# Editing a minibinder against a Mur ligase domain protein

The target is a Mur ligase C-terminal domain-containing protein from Sphingomonadales.

Target sequence: MLRHQGAVHVPEAAMRAAADWAHWPARMQRLGDGPLRARLPEGSDLWLDGAHNPNAAQPVARALRTLARGRPVTLVIGMLANKEADAVLRILAPSVHRLVAVPVPGHAHHAPDALATIGRDLGLAVETAPTIPAALDRVDAARLVLIAGSLYLAGEVLALNDEVPD

Starting binder: SQSALQDAIIEAIIDAIPRNPGDYSELEERVISLFSQLDPKSKKEAIYVVLGQKRQLGDEHAPLKEALRRIIRRMAALL

Here is the predicted structure of the unmutated complex.
């Protein structure tokens, strides 16, 4: 029988963290000056993330706790019809104070009213808005705003803020 | 459909993340082939979607980020 020497093992928590990063990037984008950002009250921050599945939503929920710095958090969310909206919203809800549900134009998506119902059942203050600009116009005091839930929505936000492709 | 072509682009990029290949030529050619089949409005949307995917990648994915930079430049040239 061959003798085996044990290899040095990476702790389970580190291995799980590495696997999570390998499947979905966890980096939120802070949006700079632009037409979309300008709709928010002075002192607000505007952040963007895909956050379209539970694995992608986990690091976002953790980041919101740090980034909010005591400010209320408004989540603007639109999700494709084939995504697990309840699971994603359940992960984000503890870090969020208000939800504004929006459509994802041109793509099959969860109705904004359906997303609002899920948010309400999770204890959030909820609204719907017909567009991203309309959702941001509802923010009446300085806060952290996150737009999330789909990569198509993220692309729309970058276009609306006049981001320059590089 | 246009959405299906865009989904294929998104999925191709997502699938590349864990593979971490030494050469992204296959990804680049596949994405450009799919992009070329889009109508003008969907092309503009796809560029921003891919830009968003690139910006969400951390520095541990620098080779893929560089491939996505090349892809975006090629997409812009096809508008």
């Amino acid at each position: 029988m061959l003798r085996h020497q044990g290899a040095v093992h990476v702790p389970e928590a580190a291995m799980r963290a590495a696997a999570d990063w390998a499947h979905w990037p966890a980096r939120m984008q802070r949006l700079g000056d632009g037409p979309l950002r300008a709709r928010l009250p002075e002192g607000s921050d505007l952040w963007l993330d895909g956050a379209h599945n539970p694995n992608a939503a986990q690091p976002v929920a953790r980041a919101l706790r740090t980034l909010a710095r005591g400010r209320p958090v408004t989540l603007v969310i639109g999700m494709l019809a084939n995504k697990e909206a309840d699971a994603v919203l359940r992960i984000l809800a503890p870090s969020v104070h208000r939800l504004v549900a929006v459509p994802v134009p041109g793509h099959a998506h969860h109705a904004p009213d359906a997303l609002a119902t899920i948010g309400r059942d999770l204890g959030l203050a909820v609204e719907t808005a017909p567009t991203i600009p309309a959702a941001l116009d509802r923010v009446d005091a300085a806060r952290l705003v996150l737009i999330a839930g789909s990569l198509y929505l993220a692309g729309e936000v970058l276009a609306l803020n006049d981001e320059v492709p590089d | 459909s246009q959405s299906a072509l865009q989904d294929a682009i998104i999925e191709a990029i997502i699938d590349a993340i864990p593979r971490n290949p030494g050469d992204y030529s296959e990804l680049e050619e596949r994405v450009i082939s799919l992009f070329s089949q889009l109508d003008p409005k969907s092309k503009k949307e796809a560029i921003y979607v891919v830009l968003g995917q690139k910006r969400q990648l951390g520095d541990e994915h620098a080779p893929l980020k560089e491939a996505l930079r090349r892809i975006i430049r090629r997409m812009a040239a096809l508008l």

All structures and effects on binding here are computed predictions, plausible but unmeasured.

## 1. I47L/G52W

I47L/G52W is a predicted loss for binding. In the parent, the best design so far, I47 on helix 3 grazes target P165, and the backbone of G52 hydrogen-bonds to target Q29. The candidate cannot be placed reliably on the target. Tryptophan may be too bulky here, or leucine may fit poorly, but the two effects cannot be separated. The starting design remains the parent.

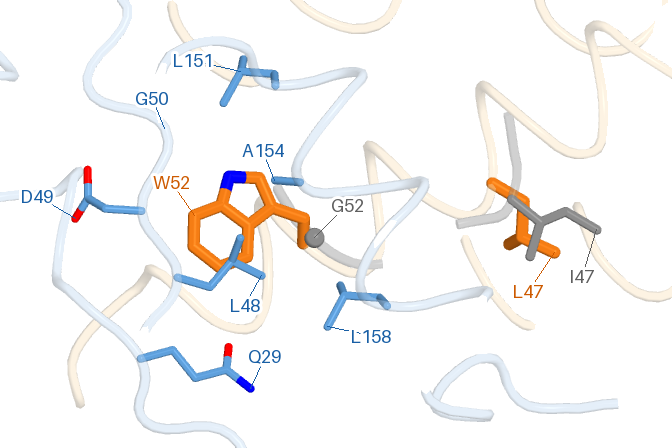
Binder edits I47L/G52W with target residues including Q29, L151 and L158; old side chains are gray, new ones orange and target residues blue. Throughout, dashed lines are the polar contacts of just the one model drawn; some don't hold up in repeat predictions, and the text doesn't count them.

## 2. Q56E

Q56E leaves the binder much weaker in the prediction. Binder Q56 rests against target P25 and Q29 and hydrogen-bonds to target D49. With glutamate, no dependable binding mode emerges. Glutamate lacks the amide's hydrogen-bond donor and brings a negative charge toward an aspartate, a cost this parent apparently cannot absorb.

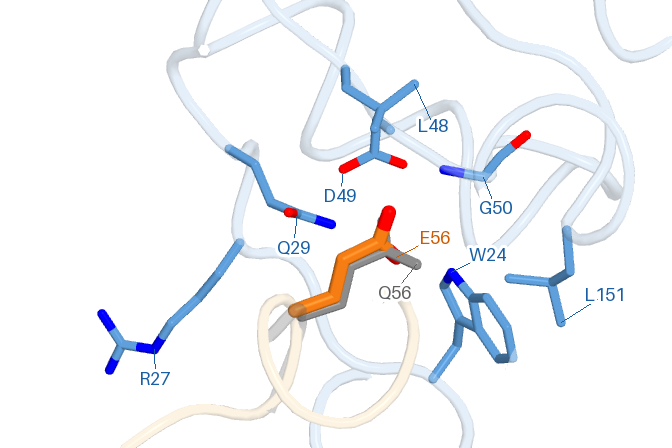
Q56E laid onto the parent's pose, with target residues including Q29 and D49.

## 3. V49I

The V49I variant is predicted to bind far more weakly than the parent. Binder V49 sits against target Y152, and adding a single carbon makes the placement uncertain. Both side chains are hydrophobic and beta-branched, so a tight fit is the likeliest explanation.

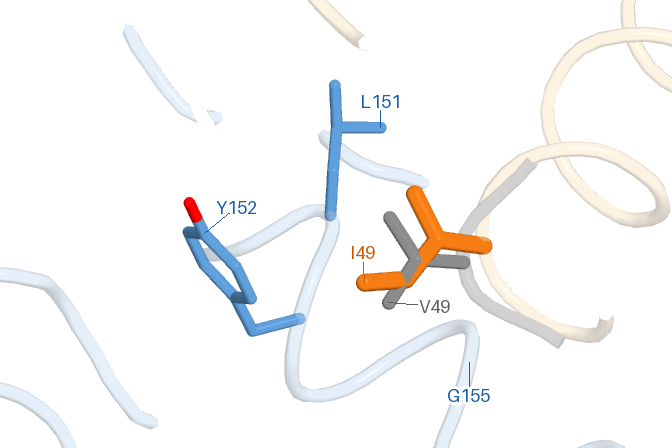
V49I beside target L151, Y152 and G155.

## 4. P18R

P18R is computed to be roughly binding-neutral. Neither proline nor arginine at this helix 1 position makes a lasting contact with the target, so the new charge has no evident partner. The edit is not kept.

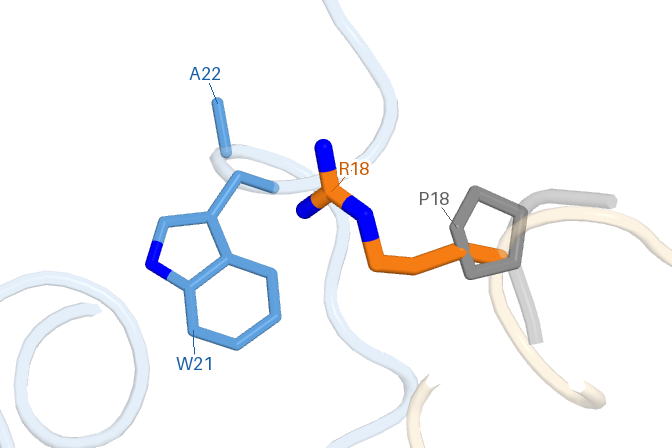
P18R with target W21 and A22.

## 5. Q56V/E60F

Q56V/E60F leaves the binder with much lower predicted affinity. Valine cannot reproduce the hydrogen bond from Q56 to target D49, and it generally suits a helix less well. Binder E60 lies in a loop with no stable target contact. The candidate has no reliable pose, and although position 56 is the more obvious suspect, neither edit is tested alone.

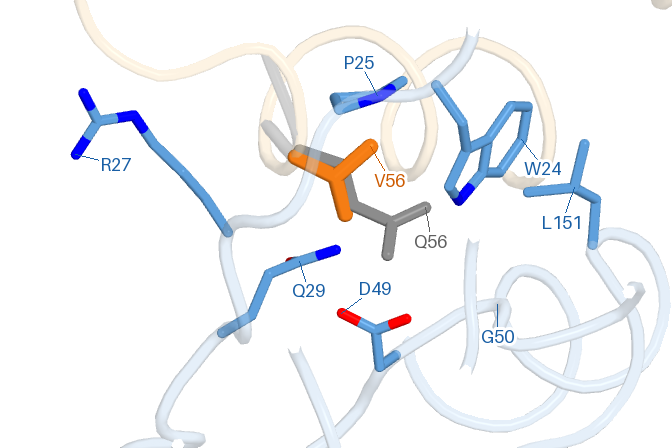
Q56V laid onto the parent's pose, with target residues including P25, Q29 and D49.

## 6. Q6R/Y48R/L51T/E60Q

The Q6R/Y48R/L51T/E60Q variant is modelled as a far weaker binder than the parent. Before the edits, Q6 on helix 1 leans on target Y152. On helix 3, Y48 covers target G155, L158 and A159 and hydrogen-bonds to the backbone of target E163, while L51 meets target L158 and P165. Binder E60 has no regular partner.

The candidate does not dock convincingly. Putting charged and smaller polar side chains on a largely nonpolar patch plausibly spoils the packing, though no single edit can be blamed.

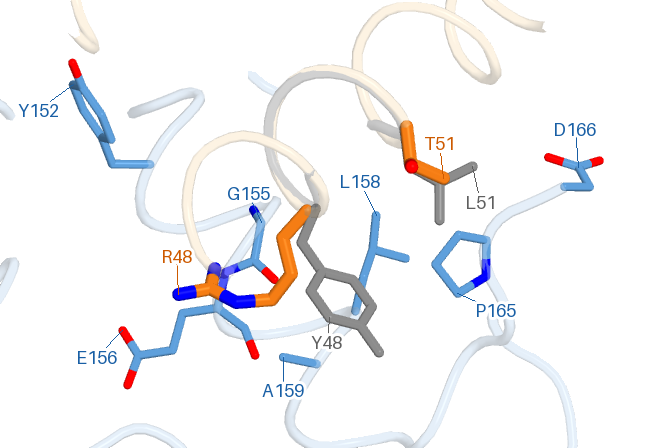
Y48R/L51T laid onto the parent's pose, with target residues including L158, A159 and P165.

## 7. S3T/D7F/I14Y/E45F

S3T/D7F/I14Y/E45F is a large predicted loss for binding. In the parent, S3 and E45 hydrogen-bond to target H107, D7 hydrogen-bonds to target Y152, and I14 lies against target W24. Phenylalanine cannot supply the side-chain hydrogen bonds of D7 or E45, and three new rings may crowd the interface. The candidate's placement is too uncertain to show which matters more.

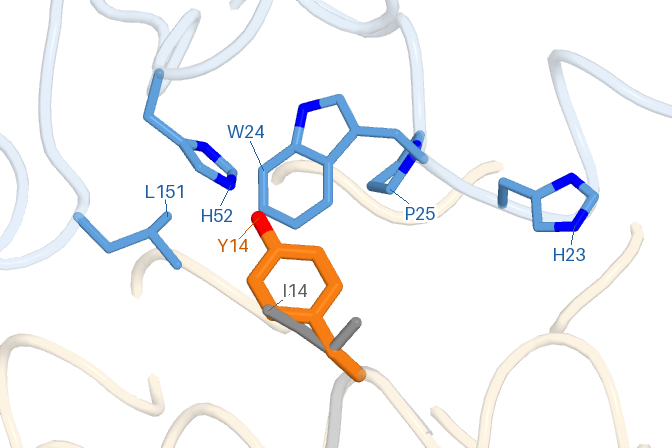
I14Y laid onto the parent's pose, with target residues including H23, W24 and P25.

## 8. D59W/R69H

D59W/R69H is expected to leave the binder much weaker. Binder loop residue D59 brushes target R27, and R69 on helix 4 rests against target D166. Both pairs bring opposite charges together, so the edits may remove useful attraction. No trustworthy pose is available to confirm this.

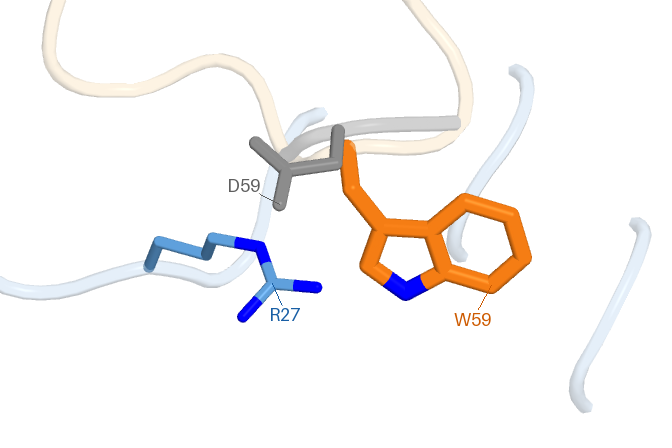
D59W laid onto the parent's pose, with target R27.

## 9. Y48M

The Y48M variant is predicted to bind far more weakly than the parent, which is still the starting design. Methionine is hydrophobic, but it has neither the flat ring that covers target G155, L158 and A159 nor a hydroxyl to offer the backbone of target E163. The binder no longer settles into a clear position, suggesting that hydrophobicity alone is insufficient here.

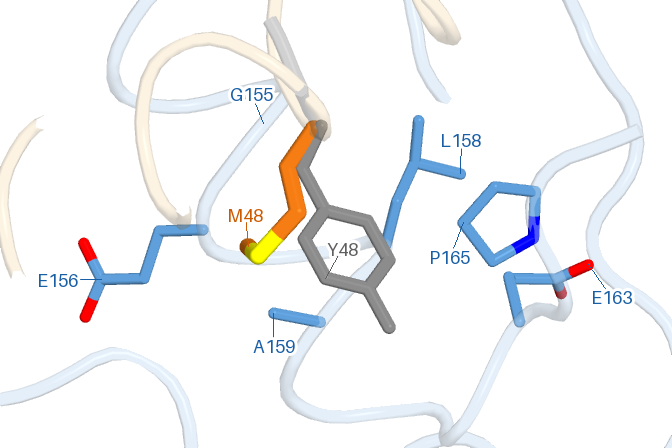
Y48M laid onto the parent's pose, with target residues including G155, L158, A159 and E163.

## 10. I17E/A76L

I17E/A76L is a large predicted gain for binding. On helix 1, I17 only skims target P25, and E17 has no persistent contact. On helix 4, L76 just reaches target P165, where alanine had no steady partner.

More happens elsewhere, as target D166 gains a backbone hydrogen bond from binder K54, a salt bridge with binder R55 and packing from binder I72. The larger leucine may help seat the end of the target chain, although neither edit is isolated. This candidate becomes the parent.

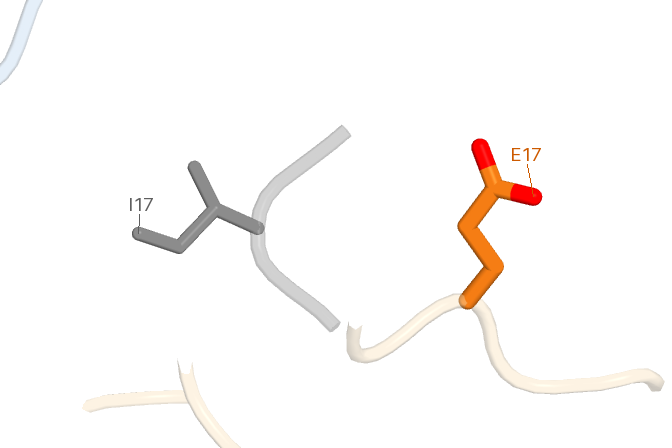
I17E, with the old binder laid onto the new pose and no target residue near enough to draw.

## 11. P18R

P18R leaves the new parent a much weaker binder in the prediction. Position 18 still has no lasting target contact, yet the pose shifts and all three newly gained contacts with target D166 disappear. Replacing proline may alter the local backbone in a way that matters for this pose but did not for the starting one. An edit that is neutral in one parent can be costly in another.

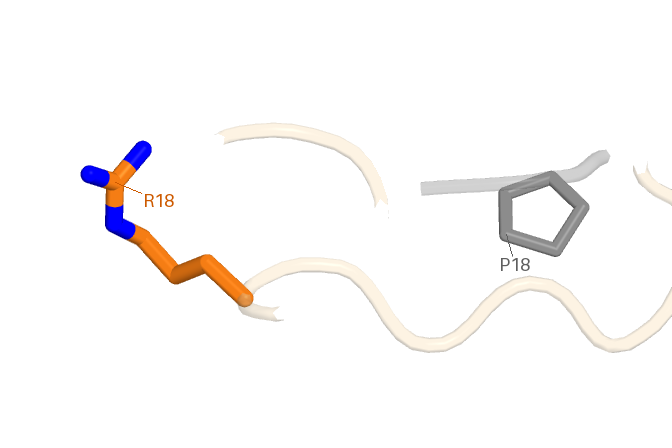
P18R, with the old binder laid onto the new pose and no target residue near enough to draw.

## 12. R55K

The R55K variant is computed to be a far weaker binder than the parent. R55 on helix 3 lies along target Q29 and forms salt bridges with target E163 and D166. Lysine keeps the charge, but the binding mode becomes uncertain. Its single amino group probably cannot span two carboxylates as arginine's broad guanidinium group does.

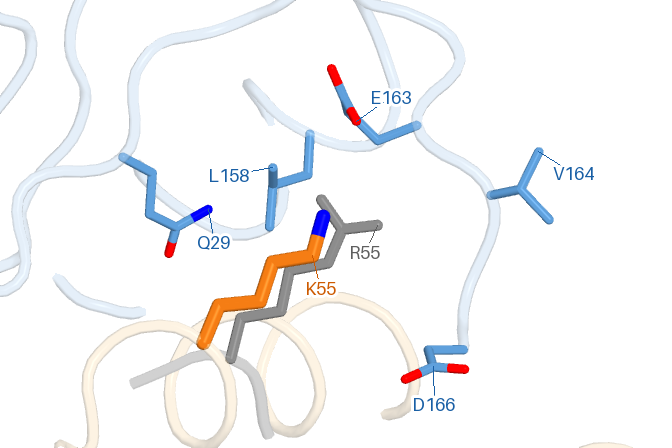
R55K with target residues including Q29, E163 and D166.

## 13. E26G/V49I/K54Q/L79A

E26G/V49I/K54Q/L79A is a large loss for modelled binding. Binder Q54 loses the lysine's salt bridge and hydrogen bond to target D166. Binder I49 touches only target Y152, whereas valine also reached target L151. Binder positions 26, on helix 2, and 79, at the chain's end, have no steady target contact before or after.

Elsewhere, binder E45 loses its hydrogen bond to target H107, and binder I47 and Y48 lose their packing with target P165. Binder R55 gains a hydrogen bond to the backbone of target V164, and binder L76 settles against target P165, but these evidently do not compensate. V49I, already harmful alone, and K54Q are the likeliest causes.

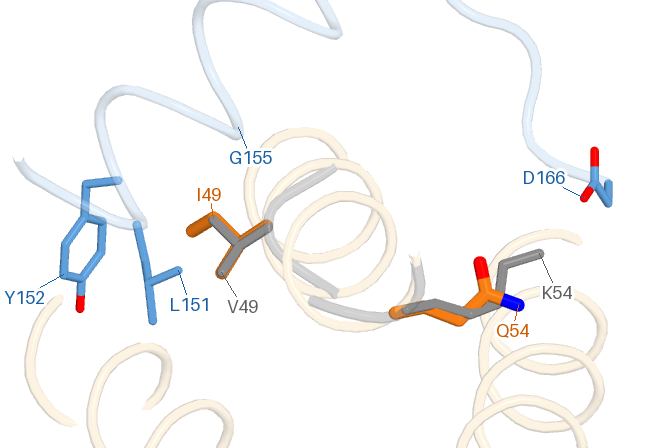
V49I/K54Q with target L151, Y152, G155 and D166.

## 14. E60Y

E60Y leaves the binder stronger in the prediction. Neither side chain at this loop position holds a stable contact with the target, so the contacts do not explain the gain. The edit is carried forward.

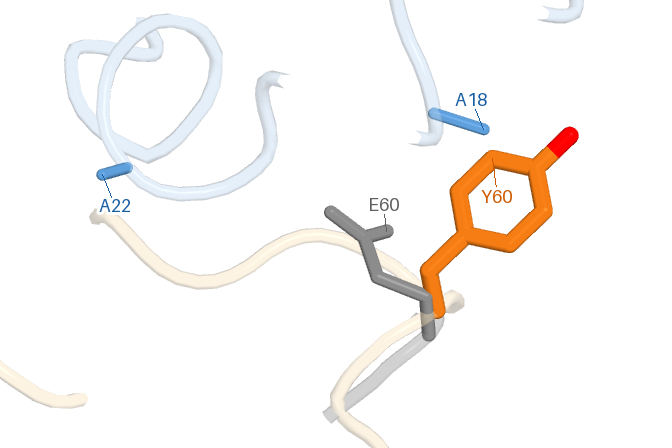
E60Y with target A18 and A22.

## 15. E17I/G52F/Q56E/L57M

The E17I/G52F/Q56E/L57M variant is predicted to be a stronger binder than the parent. Where G52 only grazed target Q29 and L158, F52 makes a backbone hydrogen bond to target Q29 and nestles among target Q29, L48, D49, G50, L151, A154 and L158. The restored I17 has no steady contact, and M57 gives up leucine's faint touch on target R27. Binder E45 gains packing with target Y152, and binder H61 with target W24, while binder R55 loses its salt bridge to target D166.

Binder E56 replaces a glutamine that makes only light contacts in this parent, and sits close to the like charge of target D49. Since Q56E alone was damaging earlier, the phenylalanine's packing may be outweighing a penalty, though no variant isolates its contribution. All four edits are kept.

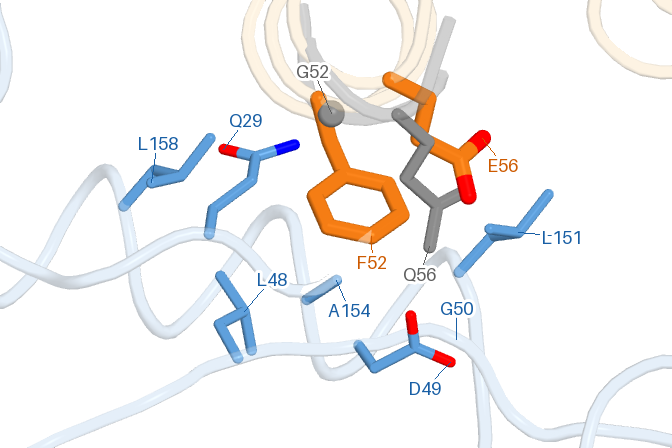
G52F/Q56E with target residues including Q29, D49, L151 and L158.

## The final design

Candidate 15 is the best overall, with far better predicted binding than the start. Its net edits are G52F/Q56E/L57M/E60Y/A76L.

Final binder: SQSALQDAIIEAIIDAIPRNPGDYSELEERVISLFSQLDPKSKKEAIYVVLFQKREMGDYHAPLKEALRRIIRRMLALL

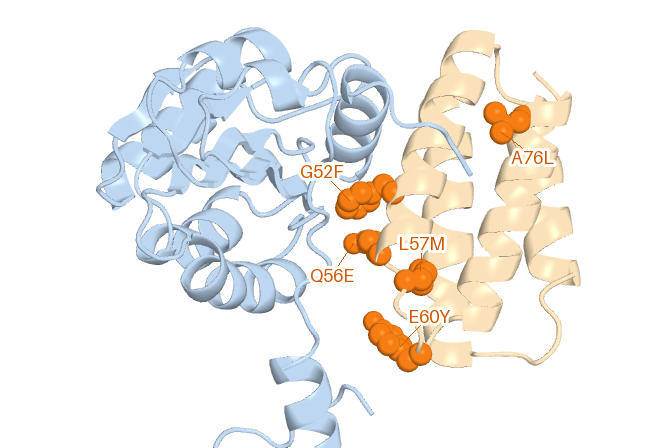
The final complex, with the target pale blue, the binder pale orange and side chains that differ from the start as orange spheres.

## What this target wants

The predictions favor a nonpolar face on binder helix 3: tyrosine at 48 for packing and a hydrogen bond, compact valine at 49 against target L151 and Y152, and leucine at 51 against target L158 and P165. Phenylalanine at 52 appears to fill the hollow beside target Q29.

Around this core, they favor binder K54 and R55 facing target D166 and E163, with binder I47 and I72 against target P165. Polar binder residues S3 and E45 hold target H107, while binder Q6, D7 and I10 engage target Y152.

The predictions argue against stripping these polar contacts and against even the mild-looking Y48M, V49I and R55K. An acid at binder position 56 is tolerated only alongside other edits, and tryptophan at 52 remains doubtful. Binder P18 is best retained, since a position without target contacts can still shift the modelled pose.